The target is a DUF2188 domain-containing protein from Halieaceae.

Target sequence: MTDVYVVRNQLGHYWGKGKAWADGSDPRSVARFRHEDEAVNTLFELSSRDIELRGEVLAVTLSERGEPQVTPSDHPLPQEPEEDDEDAAAASGEDALSS

Starting nanobody, numbered sequentially along the chain: QVQLVESGGGLVQAGGSLRLSCGASGTGGFPGFHGWYRQASGKQRELVASILIGFPTRYADSVKGRFTISRDNAKNTVYLQMNSLKPEDTAVYYCKATTLEDGRLEHYWGQGTQVTVSS

Structure prediction before any mutation:
């Protein structure tokens, strides 16, 4: 049986391939990990940056199309952080003060 | 259940140093994350330094080069070495550990230790 692992937060959102939370309505946007330790490491890294994160690693099966079978969340996504192609907070505020 | 006890806080003059310790005891899942946070009066709690197994240590920009986080696995203790202290570092410092228990994160906090830096 082939399972993959996904990371889900307390709002039922899934860590996405775009390095942002997704509500799970499109399984293609959900990051999946072949090995549990990869998902666990990702979850710990996320929790180090978000003091309120109450997350979990879930084993899910792949659909016939090869996408993780996840339950979409009713909870709305929060507003995205300021757009940031590269550490944009760093481009303007990475160094202590850029003037 | 993991219990965290901080020590090493106190009053110090600007330019001085302190070493905070966070001893962990009890039973729980694998503790993959340890962090030091601080909360100054009237401000939100902020991450100061963290250790995540398999990753480089991280520091808040305001403490880089002055603070060092380390772990002694034999003693199950995490340290924060704070050098070149400034009045702006005055805060209650909290230790956090995060474990994975039955697939879920469990977060544990110490009660905090006061650090006061006088000018």
């Amino acid at each position: 049986m082939t399972d993959v692992y996904v990371v889900r937060n307390q709002l039922g959102h899934y860590w996405g391939k775009g390095k942002a939370w997704a509500d799970g309505s499109d399984p293609r946007s959900v990051a999946r990990f072949r090995h549990e330790d990869e998902a666990v490491n990702t979850l710990f890294e996320l929790s180090s940056r978000d003091i309120e994160l109450r997350g979990e690693v879930l084993a899910v099966t792949l659909s016939e199309r090869g996408e993780p079978q996840v339950t979409p969340s009713d909870h709305p996504l929060p507003q995205e952080p300021e757009e940031d192609d590269e550490d944009a907070a760093a481009a303007s505020g990475e160094d202590a003060l850029s003037s | 259940q993991v219990q965290l006890v901080e020590s090493g806080g106190g009053l110090v003059q600007a330019g001085g140093s302190l070493r905070l310790s966070c001893g962990a005891s009890g039973t729980g899942g694998f503790p993959g994350f340890h962090g030091w946070y601080r909360q100054a009066s009237g401000k939100q709690r902020e991450l100061v330094a963290s250790i995540l197994i398999g990753f480089p240590t991280r520091y808040a920009d305001s403490v880089k080069g002055r603070f060092t986080i380390s772990r002694d696995n034999a003693k199950n203790t995490v340290y924060l070495q704070m050098n070149s202290l400034k009045p702006e570092d005055t805060a209650v410092y909290y230790c956090k550990a995060t474990t994975l228990e039955d697939g879920r994160l469990e977060h544990y906090w110490g009660q905090g230790t006061q650090v006061t830096v006088s000018s």

All structures and outcomes here were computed predictions, untested by experiment.

## Trial 1: positions 55 and 105

The binder's phenylalanine 55 (CDR2) was changed to tyrosine and leucine 105 (CDR3) to methionine. Phe55 had rested on the target's Asn41, while Leu105 had lain against Leu43, Phe44 and Gly55, forming a backbone hydrogen bond with the last. The changes left predicted binding about the same. The variant could not be placed reliably, so contacts offered no explanation. The starting design remained the template.

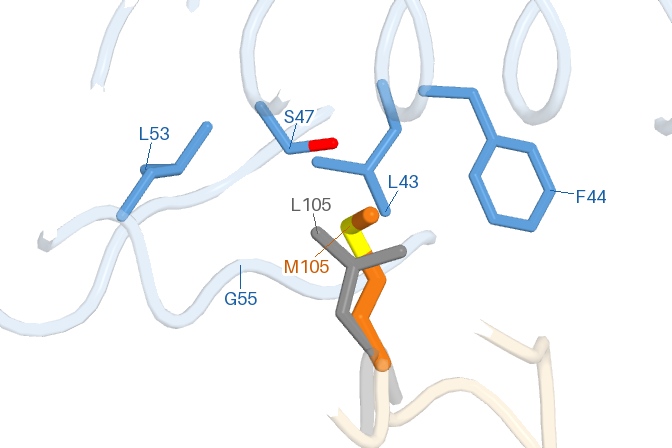
Leucine 105 to methionine, overlaid on the earlier pose near target Leu43, Phe44 and Gly55, with the old side chain gray, the new orange and the target blue. Here and below, any dashes link polar atoms that lie close in one sampled model; the discussion ignores those that don't recur across predictions.

## Trial 2: positions 32 and 53

Glycine 32 (CDR1), which grazed the target's Phe44, became methionine, and isoleucine 53 (CDR2), which grazed its Asn41, became tyrosine. Given these changes, the variant was expected to roughly equal the template. Met32 settled against Phe44 and the binder's Leu52 reached Asn41, but Tyr53 found no lasting partner. The added contacts apparently brought no net benefit, and neither change was kept.

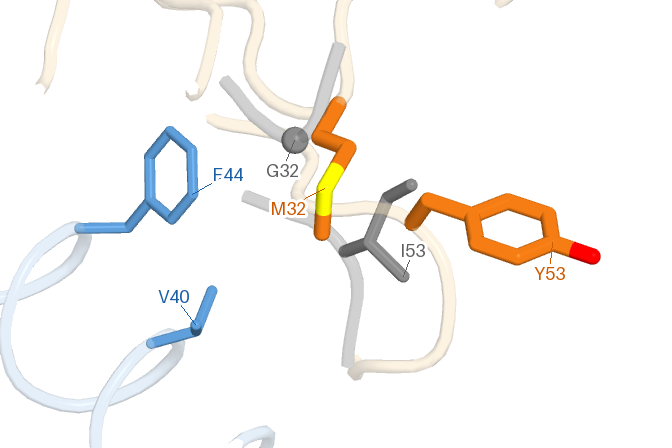
Glycine 32 to methionine and isoleucine 53 to tyrosine, with target Val40 and Phe44.

## Trial 3: positions 33 and 58

Phenylalanine 33 (CDR1) was changed to tryptophan and arginine 58 (CDR2) to isoleucine. Phe33 had leaned on the target's Phe44 and Ser48, and Arg58 had stood near its similarly charged Arg49. The modelled complex was likely tighter, and this variant became the template. Trp33 kept both partners, Ile58 met Glu45, and the binder's Leu52 gained Asn41. A broader ring over the helix, relief of charge repulsion, or both could have been responsible.

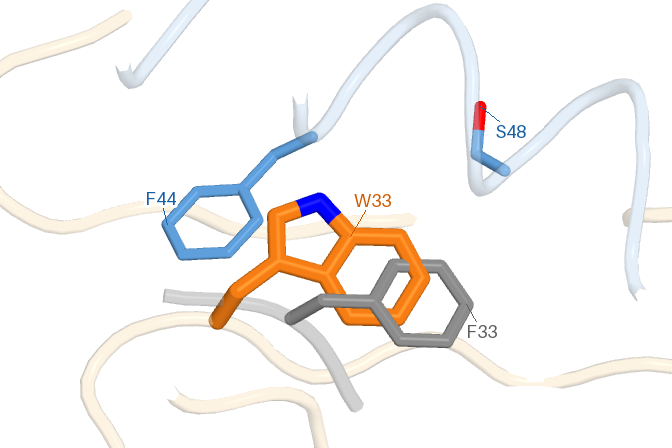
Phenylalanine 33 to tryptophan, beside target Phe44 and Ser48.

## Trial 4: positions 103 and 104

In CDR3, glycine 103 and arginine 104 were both changed to tyrosine. Gly103 had shared a backbone hydrogen bond with the target's Val57, and Arg104 had lain along Glu56 in a salt bridge. Predicted affinity sank below the template's, and the pair was dropped. Both interactions vanished, the tyrosines only skimmed the target strand, and the binder's Leu100 left Phe44. Two bulky rings may have prevented the close approach that backbone pairing needs.

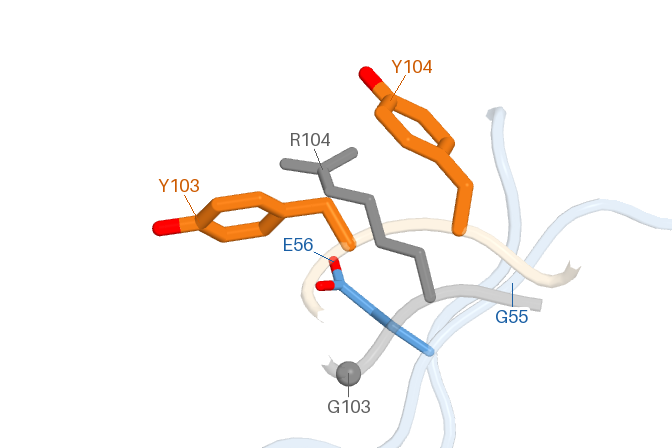
Glycine 103 and arginine 104 to tyrosine near target Gly55 and Glu56, with the old binder overlaid on the new pose.

## Trial 5: positions 98 and 104

Threonine 98 (CDR3), which touched the target's Phe44, became lysine, and arginine 104, the partner of its Glu56, again became tyrosine. These changes made predicted binding far worse and were discarded. No dependable pose emerged. Burying a charge against an aromatic ring could have been costly, but the tyrosine might equally have contributed.

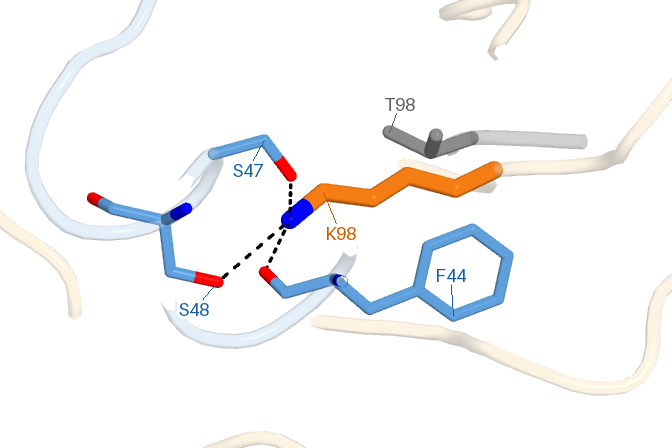
Threonine 98 to lysine, with target Phe44, Ser47 and Ser48.

## Trial 6: positions 104 and 105

Arginine 104 was changed to glycine and leucine 105 to phenylalanine. Arg104 had paired with the target's Glu56, while Leu105 had nestled among Leu43, Phe44, Leu53 and Gly55. The variant was expected to fall far short of the template, which was retained. Its placement was uncertain. Glycine may have loosened the loop while removing the salt bridge, or phenylalanine may have crowded a hollow suited to leucine.

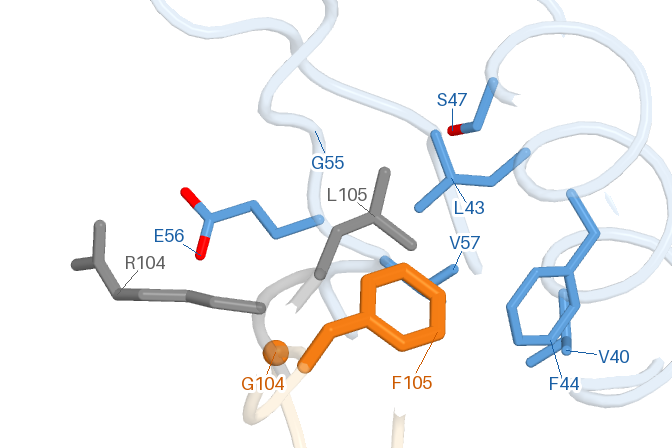
Arginine 104 to glycine and leucine 105 to phenylalanine, near target Leu43, Phe44, Gly55 and Glu56.

## Trial 7: position 55

The binder's phenylalanine 55, then resting on the target's Asp37 and Asn41, was changed to glycine. The predicted complex was about as tight as before, so the template stood. The glycine made no persistent contact, and the binder's Ile58 parted from Glu45. A ring against these polar side chains had presumably contributed little.

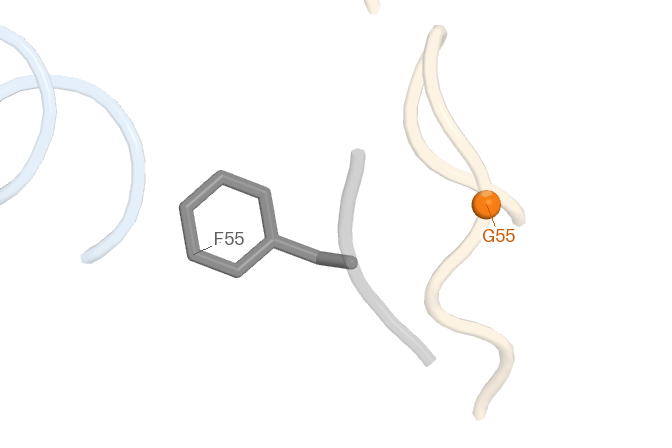
Phenylalanine 55 to glycine, with the old binder overlaid on the new pose.

## Trial 8: position 99

Threonine 99 (CDR3), in only glancing contact with the target's Phe44, became serine. Computed affinity stayed about level, and the change was not adopted. Ser99 brushed the same ring, although the binder's Leu100 lost touch with it. Threonine's extra methyl group seemed dispensable.

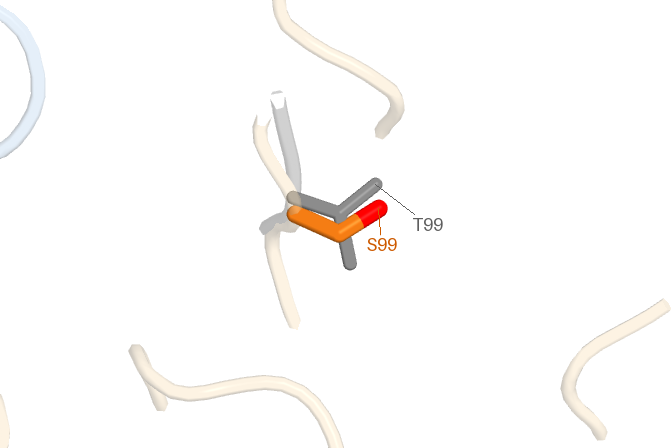
Threonine 99 to serine in the binder.

## Trial 9: position 98

Threonine 98, lying against the target's Phe44, was changed to methionine. This improved predicted binding and gave a new template. Met98 held Phe44 and extended to Ser47, although the binder's Lys96 lost a hydrogen bond to the Ser47 backbone and Leu105 stopped pressing on the target's Gly55. A long, flexible, uncharged side chain probably filled the space beside the ring better than threonine, without the charge that lysine had brought.

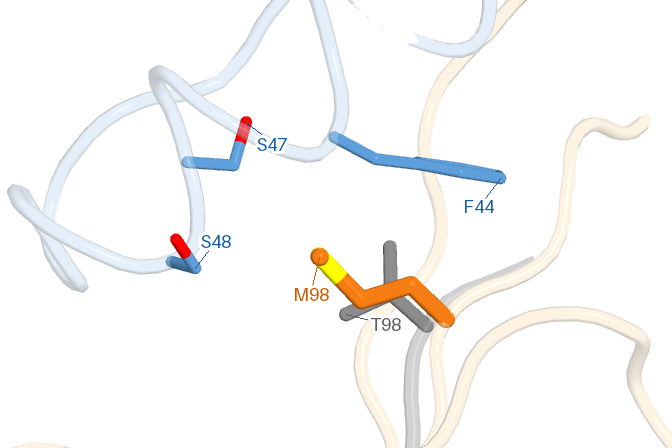
Threonine 98 to methionine, beside target Phe44, Ser47 and Ser48.

## Trial 10: positions 99 and 104

Threonine 99, at the fringe of the target's Phe44, became aspartate, and arginine 104, salt-bridged to its Glu56, became isoleucine. Given both changes, the variant was expected to bind less well than the template, and it was set aside. Asp99 still grazed Phe44, Ile104 merely brushed the target's Gly55 and Glu56, and the binder's Leu100 slipped off Phe44. Either the new negative charge or the missing salt bridge could have mattered.

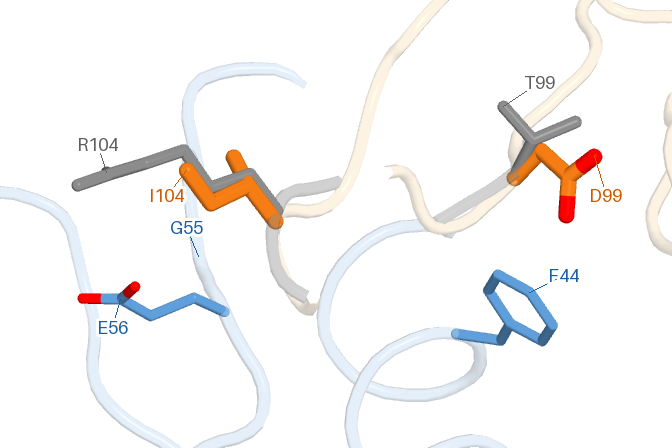
Threonine 99 to aspartate and arginine 104 to isoleucine, with target Phe44, Gly55 and Glu56.

## Trial 11: position 99

Threonine 99, with its light touch on the target's Phe44, was changed to aspartate alone. The modelled complex was likely looser, and the template was kept. Asp99 grazed the ring, while the binder's Ile58 left Glu45 and Leu100 left Phe44. Each loss had been tolerated separately before, and serine had been harmless here, so a carboxylate near a greasy patch on an acidic target was a plausible cause.

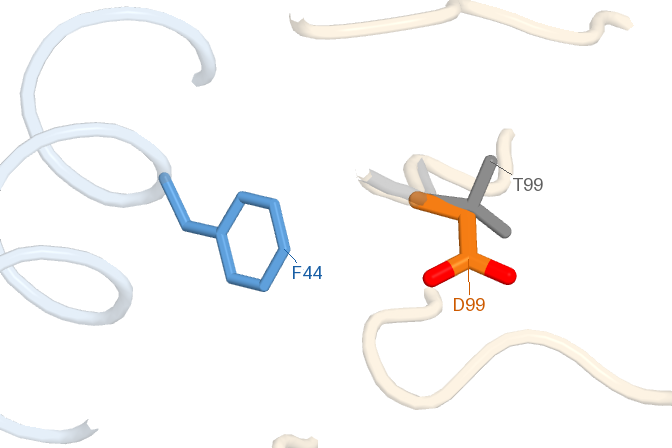
Threonine 99 to aspartate, near target Phe44.

## Trial 12: positions 55 and 100

The binder's phenylalanine 55, touching the target's Asn41, became glycine, and leucine 100 (CDR3), against its Val40 and Phe44, became valine. Predicted affinity rose above the template's, and both changes were carried forward. Val100 kept both partners, and Met98 gained the target's Ser48, while the new glycine had no stable contact and Ile58 left Glu45. The glycine alone had been neutral on an earlier template, hinting that compact valine let the loop sit more snugly, though valine was never tried alone.

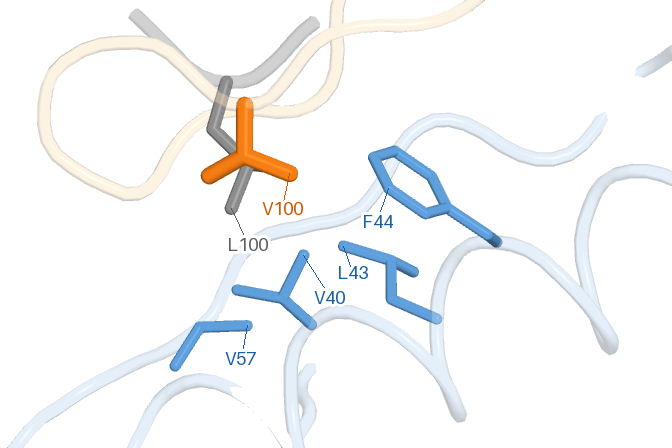
Leucine 100 to valine, with target Val40, Leu43, Phe44 and Val57.

## Trial 13: position 101

Glutamate 101 (CDR3), which had no regular partner on the target, was changed to isoleucine. This made little difference to predicted binding and was not kept. Ile101 was equally unengaged, suggesting that this position faced solvent.

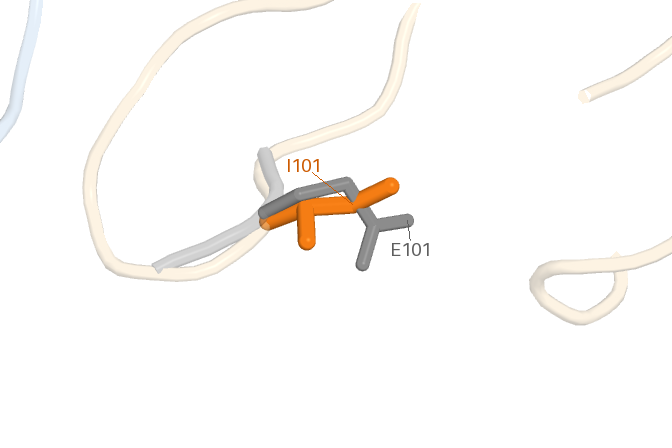
Glutamate 101 to isoleucine in the binder.

## Trial 14: position 104

Arginine 104, which by now only skimmed the target's Gly55 and Glu56, became isoleucine. The variant was expected to match the template, which stayed in place. Ile104 lay against Glu56. With the salt bridge already absent from this template, there was probably little to lose.

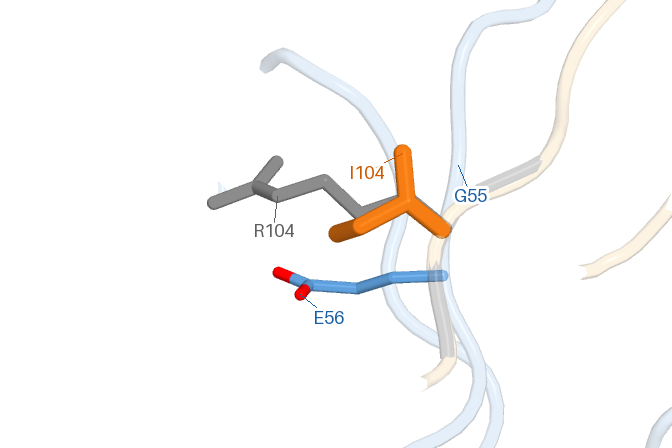
Arginine 104 to isoleucine, beside target Gly55 and Glu56.

## Trial 15: positions 34 and 56

The binder's histidine 34 (CDR1) was changed to methionine and proline 56 (CDR2) to threonine. Neither had touched the target consistently. The predicted complex was likely no different in strength, and the template was unchanged. The replacements also stayed clear of the target, presumably lying outside the binding surface.

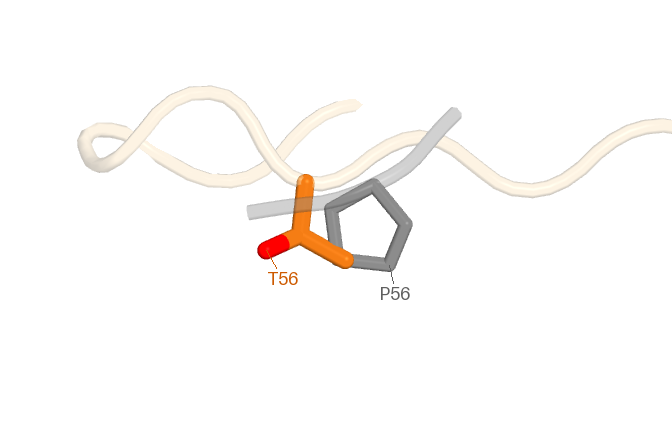
Proline 56 to threonine in the binder.

## Trial 16: position 58

Isoleucine 58, no longer in steady contact with the target, became glutamate. Computed affinity remained about level, and isoleucine was retained. Glu58 formed a salt bridge with the target's Arg49 but also approached its Glu45, so attraction and repulsion may have cancelled.

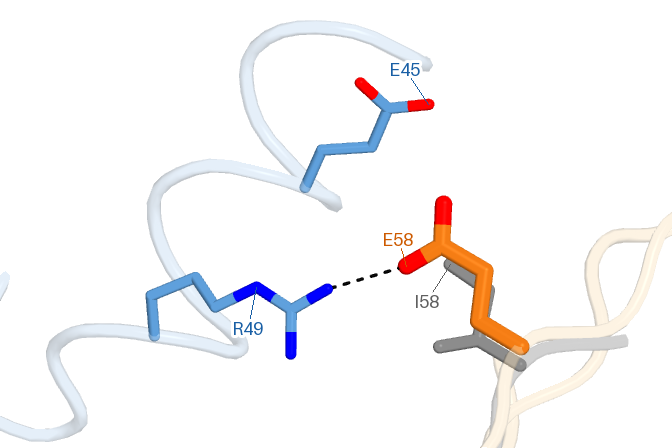
Isoleucine 58 to glutamate, with target Glu45 and Arg49.

## Trial 17: positions 33 and 103

Tryptophan 33, which covered the target's Phe44 and Ser48, was changed to arginine, and glycine 103, backbone-bonded to its Val57, to proline. The changes made predicted binding far worse and were rejected. No trustworthy pose was found. Arginine put a charge where an aromatic ring had fitted, and proline restricts the backbone and lacks an amide hydrogen, so either could have been disruptive.

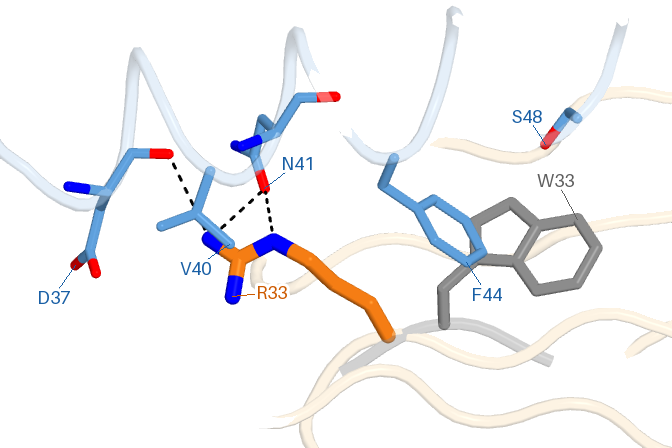
Tryptophan 33 to arginine, near target Asn41, Phe44 and Ser48.

## The resulting design

The best design was the template from trial 12, carrying Trp33, Gly55, Ile58, Met98 and Val100. It was predicted to bind far better than the starting nanobody, with moderate confidence in the modelled interface.

Final sequence: QVQLVESGGGLVQAGGSLRLSCGASGTGGFPGWHGWYRQASGKQRELVASILIGGPTIYADSVKGRFTISRDNAKNTVYLQMNSLKPEDTAVYYCKAMTVEDGRLEHYWGQGTQVTVSS

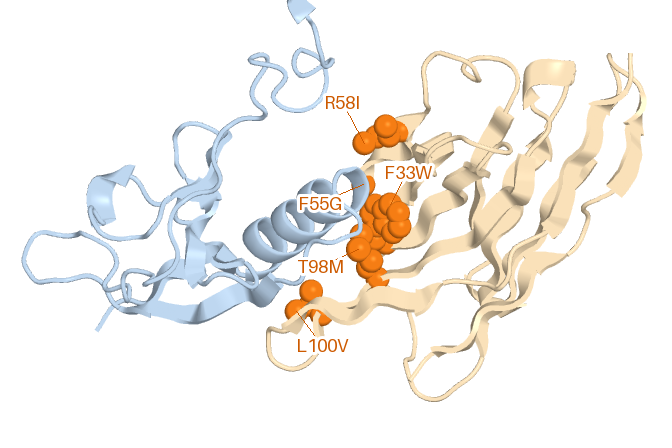
The final complex, with the target pale blue, the binder pale orange and side chains differing from the start as orange spheres.

## What the target wanted

The predictions favored uncharged, largely hydrophobic side chains around the target's helical Phe44: a large aromatic at binder position 33, methionine at 98, a compact aliphatic at 100, and leucines at 52 and 105. Alongside this cluster, the binder's Gly103 and Leu105 made backbone hydrogen bonds to the target's Val57 and Gly55. The binder's His107 hydrogen-bonded to the target's Leu53 and Arg54, and framework Tyr37 and Trp109 flanked its Ile51, although these three binder residues were never varied.

The predictions argued against aspartate at binder position 99 and, less firmly because the changes came in pairs, against positive charges at 33 or 98, tyrosine or proline at 103, tyrosine or glycine at 104, and phenylalanine at 105. Position 58 accepted isoleucine or glutamate, while the changes tried at 34, 56 and 101, away from the target, offered no predicted gain.